The target was an endoglucanase from Bacillota, of which the sequence studied here may be a single domain. The binder was a nanobody (VHH).

Target sequence: MIWKKNVYLISMRKRALSVIFGPNNNLTRAQFAQILFNKEGRPVVNYLLQYGDVAEGAWYTEAIRWATSQGIVGGYGNGMFGPNDNITREQLAVMLWRYAGSPAATDKELHFTDADQASGFALEALRWAVENGIINGYGDGRLGPQGLATRGQVAQMLKNFLGK

Starting nanobody: EVQLVESGGGLVQPGGSLRLSCAASGFSLSFNYIIGWVRRAPGKGEELVARIDPLFGDTYYADSVKGRFTISADISKNTAYLQMNSLRVEDTAVYYCARGGGINFPNGENTIWGQGTLVTVSS

With residues numbered sequentially along each chain, rather than by an antibody scheme, the target site included Glu40, Thr68 to Gln70, Trp97 to Tyr99, Phe121 and Glu124 in helices, and Tyr47, Tyr51, Gly74 to Tyr76 and Gly101 to Pro103 in loops. All structures and binding effects were computed, and none was tested by experiment. Each mutant was compared with its parent, the best design up to that point.

## Mutant 1: L55Y

The L55Y substitution in CDR2 left predicted binding essentially unchanged. Leucine and tyrosine both rested against target Phe121, and binder Phe31 picked up a contact with target Glu124. The larger ring brought no clear advantage here, and the starting design remained the parent.

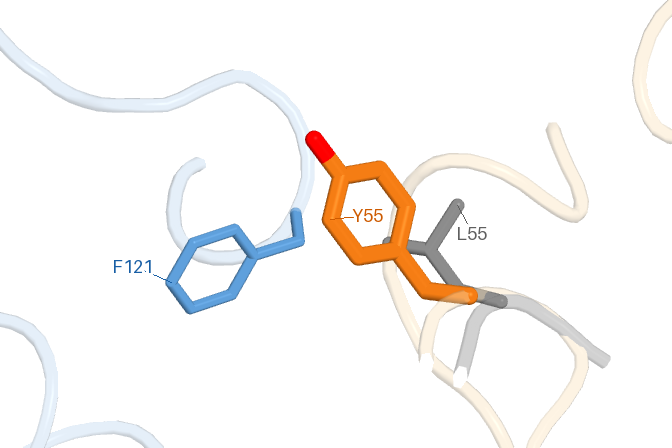
L55Y beside target Phe121, with the old side chain in gray, the new one in orange and the target residue in blue. Only one of the repeated predictions is pictured each time, with dashes for its possible hydrogen bonds; the text counts only contacts that most of the models share.

## Mutant 2: F31S

With F31S in CDR1, the modelled interface improved. Both side chains only grazed target Trp97, Phe121 and Glu124, so the contacts did not explain the gain. A small polar residue may have suited a position where a hydrophobic ring found little to cover. This mutant became the parent.

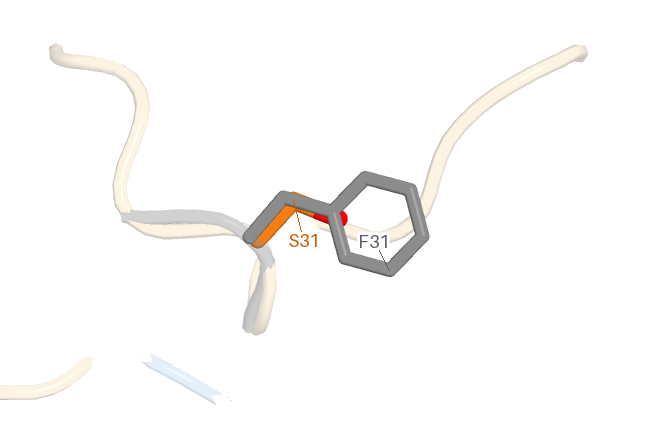
F31S, with no target residue close enough to be drawn.

## Mutant 3: N32V

N32V in CDR1 was predicted to weaken binding greatly. The parent's asparagine lay against target Phe121 and hydrogen-bonded to its backbone, while also bonding to target Arg98 through both main chain and side chain. The valine mutant could not be placed reliably on the target. Branching close to the backbone may have been hard to accommodate.

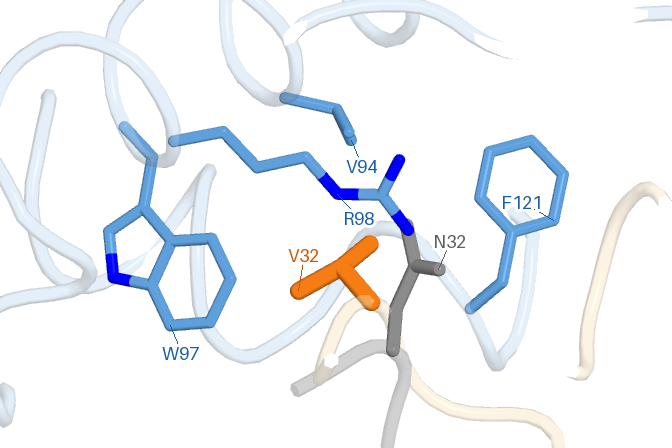
N32V with target Val94, Trp97, Arg98 and Phe121.

## Mutant 4: T59N

T59N in CDR2 was far inferior by the score. Threonine had made a backbone hydrogen bond to target Tyr47, whereas asparagine held no consistent contact. Binder Asn32 also lost its side-chain bond to target Arg98, binder Arg51 lost its bond to target Thr68, and binder Phe56 shifted from target Tyr76 to Val73 and Gly74. Threonine, which favors extended backbones, may have helped keep CDR2 aligned.

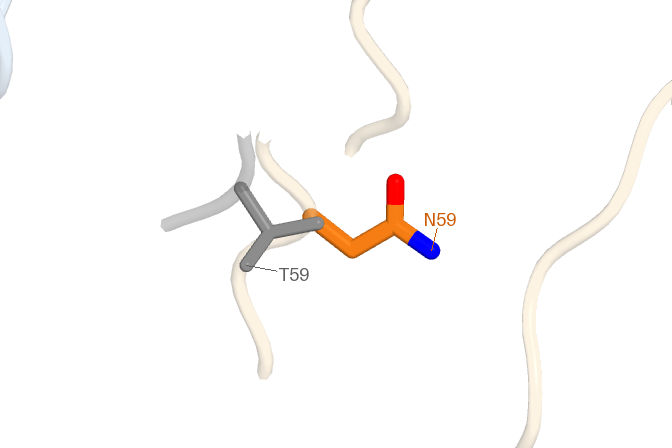
T59N, with no target residue near enough to appear.

## Mutant 5: N110D

N110D in CDR3 was predicted to destabilize the complex severely. Asparagine had sat against target Pro103, and the aspartate mutant gave no dependable binding geometry. Since the two residues are almost the same shape, the likely cause was the added negative charge or the loss of the amide hydrogen-bond donor.

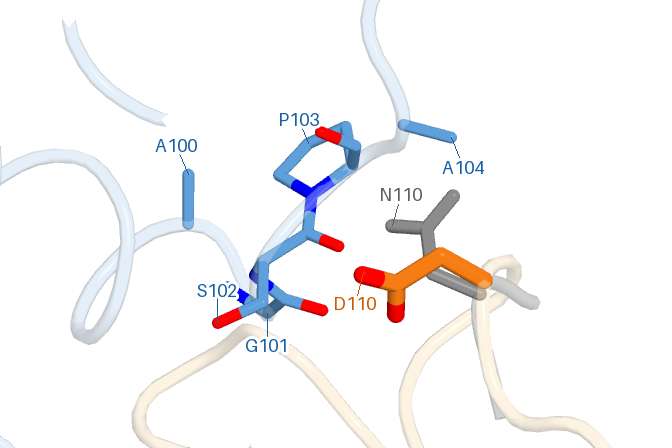
N110D laid onto the parent's pose, with target Ala100, Gly101, Ser102, Pro103 and Ala104.

## Mutant 6: G102S

After G102S in CDR3, the modelled interface deteriorated sharply. Glycine had formed a backbone-to-backbone hydrogen bond with target Arg98, but with serine the nanobody's placement became uncertain. Such a close approach between main chains may have left no room for a side chain.

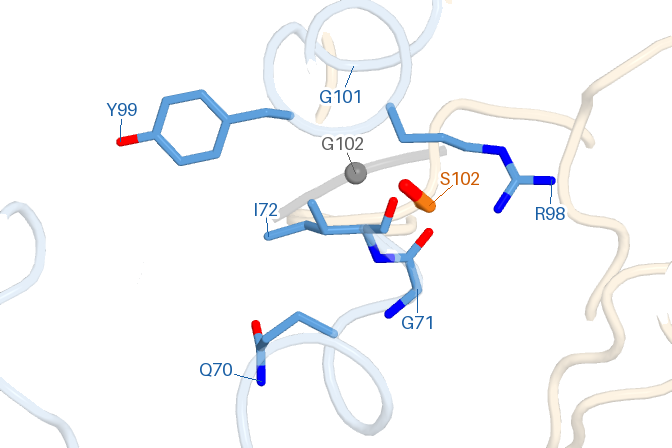
G102S laid onto the parent's pose, with target Gln70, Gly71, Ile72, Arg98, Tyr99 and Gly101.

## Mutant 7: L55Y with Ser31

L55Y, now made in the parent carrying F31S, was predicted to strengthen binding. Tyrosine kept leucine's contact with target Phe121 and added no new partner. Packing between aromatic rings may have helped, although the contacts did not show why the same substitution had been neutral alongside binder Phe31. The new parent carried F31S and L55Y.

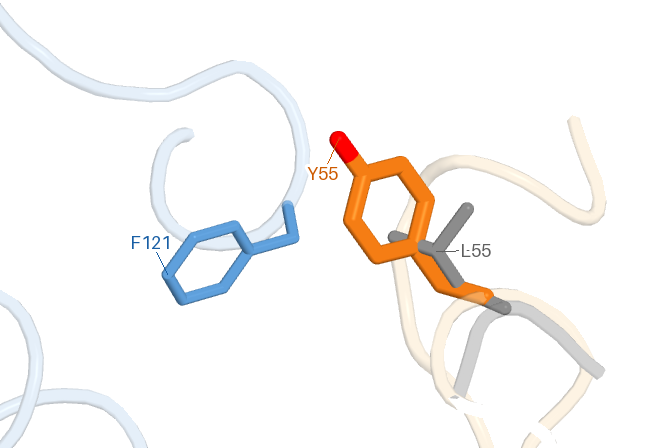
L55Y in the Ser31 background, beside target Phe121.

## Mutant 8: N32D

The N32D mutant was predicted to bind more weakly. Aspartate stayed against target Phe121 and formed a salt bridge with target Arg98, replacing asparagine's side-chain and backbone hydrogen bonds to that residue. The charge pair apparently did not repay the loss, perhaps because binder Asp53 already supplied Arg98 with an acidic partner.

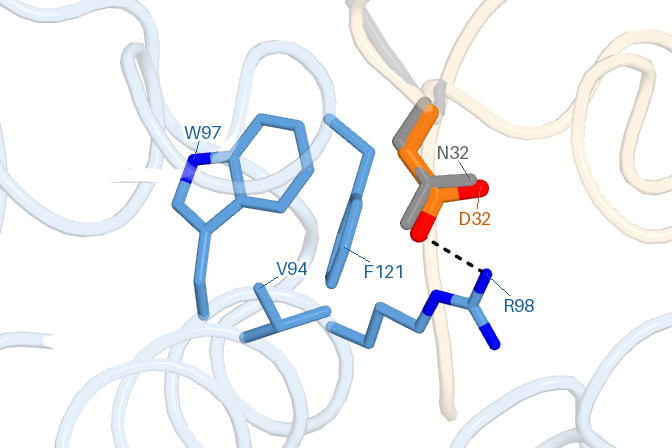
N32D with target Val94, Trp97, Arg98 and Phe121.

## Mutant 9: R51P

R51P in CDR2 was predicted to destabilize the complex greatly. Arginine had donated hydrogen bonds to the backbone of target Thr68 and Ser69, and no trustworthy arrangement emerged for the mutant. Proline cannot supply those bonds, and its ring may also have distorted the start of CDR2.

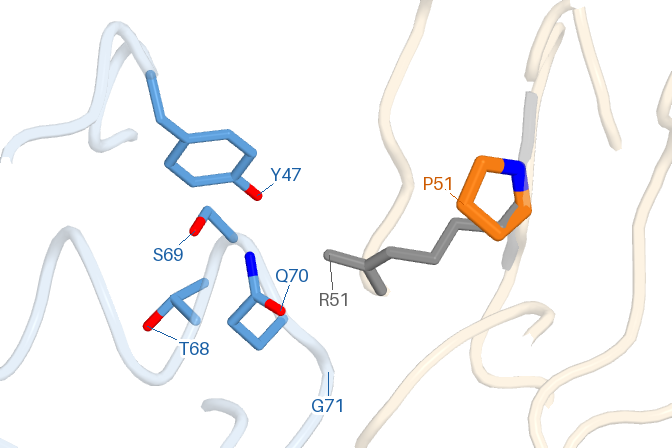
R51P laid onto the parent's pose, with target Tyr47, Thr68, Ser69, Gln70 and Gly71.

## Mutant 10: N32L

N32L proved far inferior to the parent by the score. Leucine kept the backbone hydrogen bond to target Arg98 and the contact with Phe121, and also reached target Val94, Trp97, Ala122 and Ala125. However, the side-chain bond to Arg98 disappeared, and binder Asn110 left target Pro103. The added hydrophobic bulk may have pushed the nanobody out of its preferred seating.

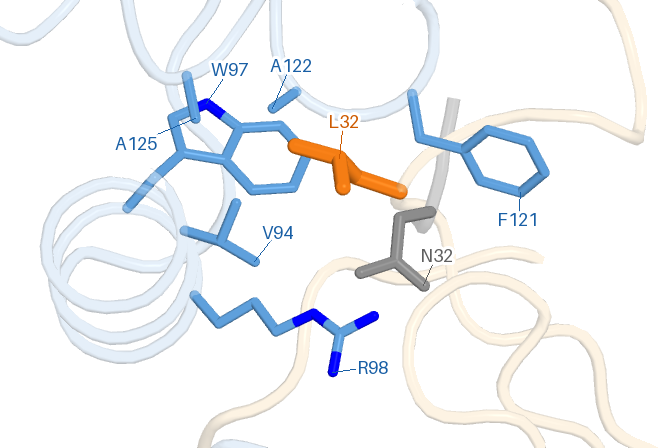
N32L with target Val94, Trp97, Arg98, Phe121, Ala122 and Ala125.

## Mutant 11: N32M

With N32M, the modelled interface deteriorated badly. Methionine lay against target Arg98 and Phe121 and retained the backbone hydrogen bond, but not asparagine's side-chain bond. Binder Phe56 lost contact with target Phe121, while binder Ile103 gained contacts with target Trp66, Gln70 and Ile72. Even a flexible hydrophobic side chain seemed to fit only through rearrangement elsewhere.

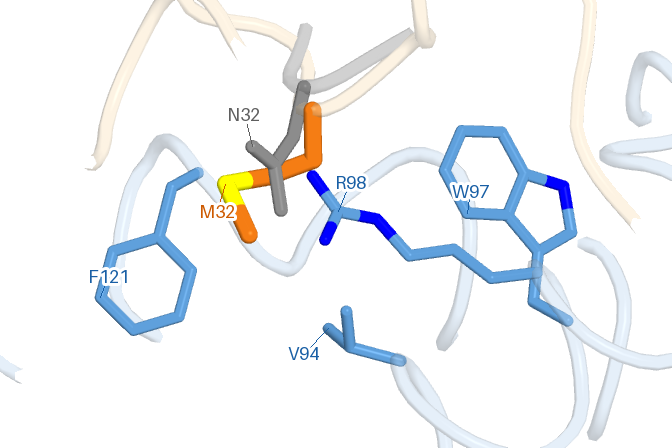
N32M with target Val94, Trp97, Arg98 and Phe121.

## Mutant 12: N32G

The N32G mutant was predicted to bind more tightly. Glycine kept only the backbone hydrogen bond to target Arg98, giving up the side-chain bond and the contact with target Phe121. Binder Thr59 also lost its bond to target Tyr47. Contacts alone did not explain the gain, but the series at position 32 suggested a cramped spot where a well-placed backbone mattered more than side-chain interactions. N32G joined F31S and L55Y in the parent.

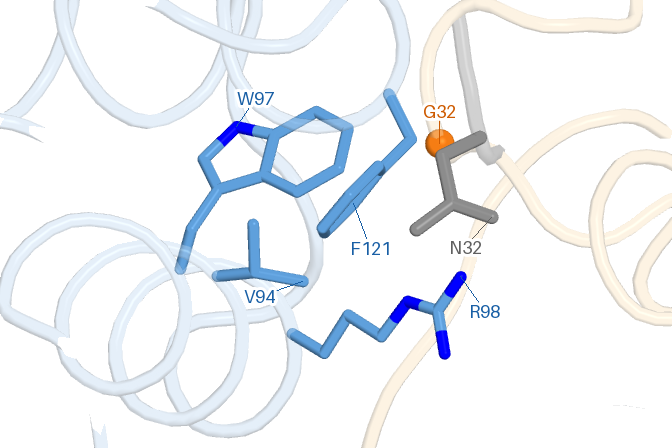
N32G with target Val94, Trp97, Arg98 and Phe121.

## Mutant 13: F56L

F56L in CDR2 was predicted to weaken binding by a wide margin. Phenylalanine had touched both Tyr76 and Phe121 of the target, whereas leucine met only Gly74. A broad, flat ring was probably needed to span those aromatic residues, and hydrophobicity alone did not appear sufficient.

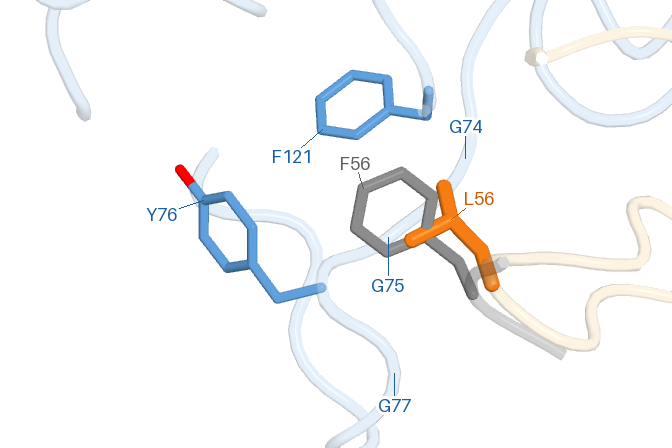
F56L with target Gly74, Gly75, Tyr76, Gly77 and Phe121.

## Mutant 14: G101P

G101P in CDR3 was inferior by the score. The binder's glycine had only brushed target Arg98, Gly101 and Ser102. Proline pressed against target Gly101 and made a backbone hydrogen bond to Ser102, while binder Asn104 gained one to target Gln70. These additions may have been outweighed by the restriction proline placed on the loop.

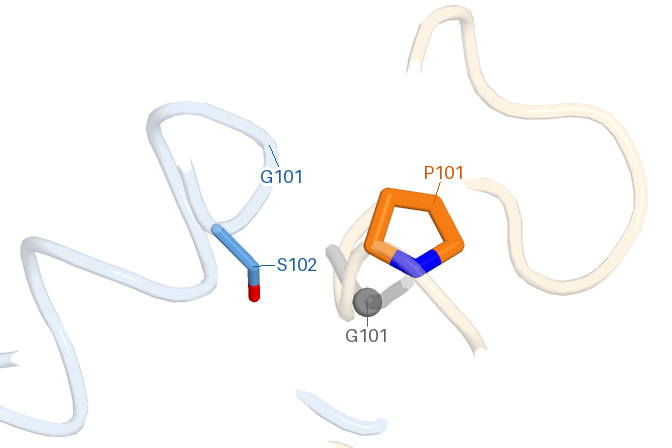
Binder G101P with target Gly101 and Ser102.

## Mutant 15: I103L

I103L in CDR3 scored about level with the parent and was not kept. Leucine held the contact with target Tyr99 and exchanged Glu40 for Gln70, while binder Thr59 gained backbone hydrogen bonds to target Tyr47 and Gln50. The position appeared tolerant of a change in side-chain branching.

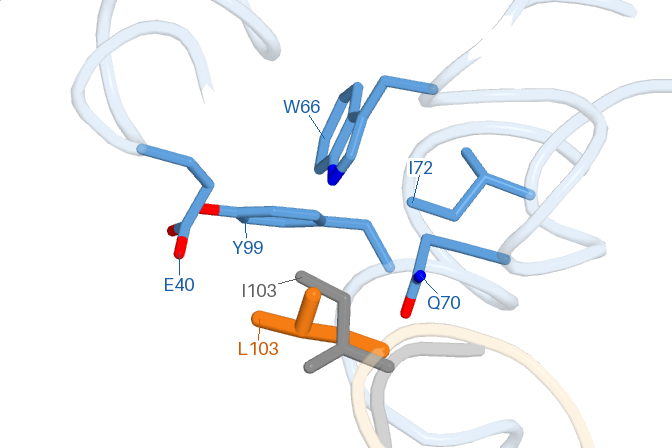
I103L with target Glu40, Trp66, Gln70, Ile72 and Tyr99.

## Mutant 16: I103K

I103K made no appreciable difference to predicted binding. Lysine stayed against target Glu40 and formed a salt bridge with it, but lost isoleucine's contact with target Tyr99. Binder Asn104 gained a backbone hydrogen bond to target Gln70. The polar gains may simply have balanced the lost packing, and isoleucine was retained.

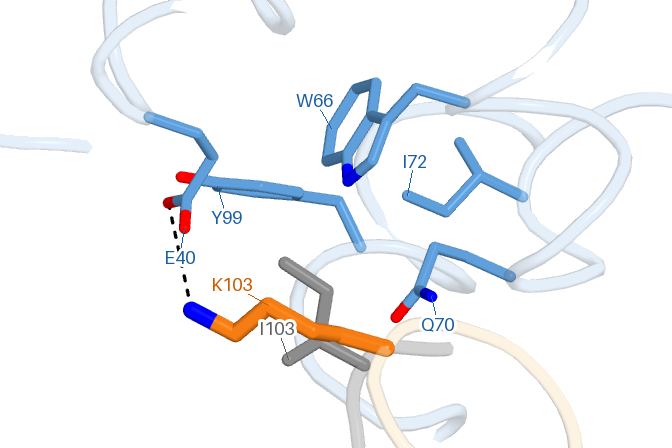
I103K with target Glu40, Trp66, Gln70, Ile72 and Tyr99.

## Mutant 17: G101D

G101D was predicted to destabilize the complex strongly. Where glycine had scarcely met the target, aspartate contacted target Gly101 and hydrogen-bonded through its backbone to target Ser102. Binder Asn104 again bonded to target Gln70, but binder Tyr33 lost its packing against target Glu124. As with proline, the loop may have needed glycine's conformational freedom, and an unpaired charge could have added to the cost.

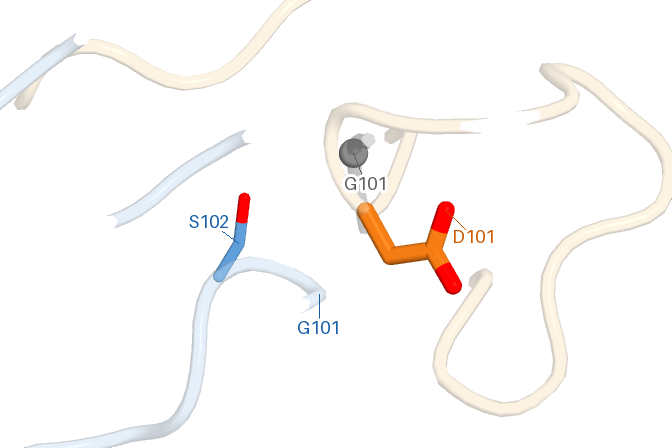
Binder G101D with target Gly101 and Ser102.

## The resulting design and the target's preferences

The best design was mutant 12, carrying F31S, N32G and L55Y. It was far superior to the starting nanobody by the score, and its interface was modelled with confidence.

Final nanobody: EVQLVESGGGLVQPGGSLRLSCAASGFSLSSGYIIGWVRRAPGKGEELVARIDPYFGDTYYADSVKGRFTISADISKNTAYLQMNSLRVEDTAVYYCARGGGINFPNGENTIWGQGTLVTVSS

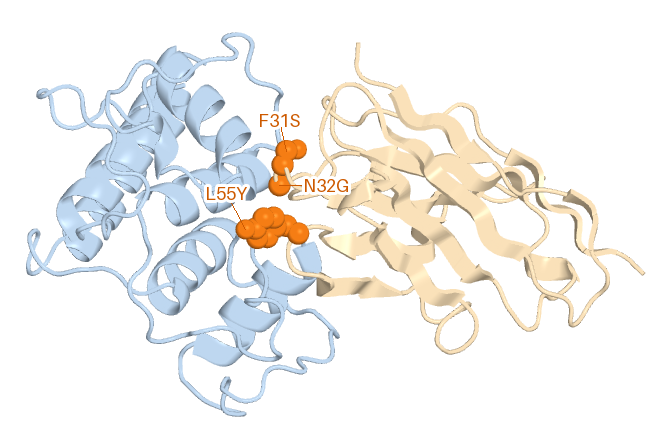
The whole final complex, with the target in pale blue, the binder in pale orange and the side chains that differ from the start as orange spheres.

The predictions favored a binder that surrounded target Arg98, using backbone hydrogen bonds from Gly32 and Gly102, a salt bridge from Asp53 and packing from Ile34. They also favored aromatic side chains on the target's aromatic surface: binder Phe56 against Tyr76 and Phe121, binder Tyr55 against Phe121 once position 31 was serine, and binder Tyr33 against Trp97 with a hydrogen bond to Glu124.

Polar binder residues engaged the target backbone, with Arg51 reaching Thr68 and Ser69, Asp58 reaching Gly75, and a neutral Asn110 reaching Gly101. Binder Tyr60 covered target Tyr47. Binder positions 33, 34, 53, 58 and 60 were never varied, so their roles rested on modelled contacts alone. Position 103 accepted isoleucine, leucine or lysine about equally.

In the binder, the predictions argued against hydrophobic or acidic side chains at 32, replacing glycine at 101 or 102, proline at 51, leucine at 56, asparagine at 59 and aspartate at 110. Where the nanobody's backbone ran close to this target, they favored glycine even over residues that made more contacts.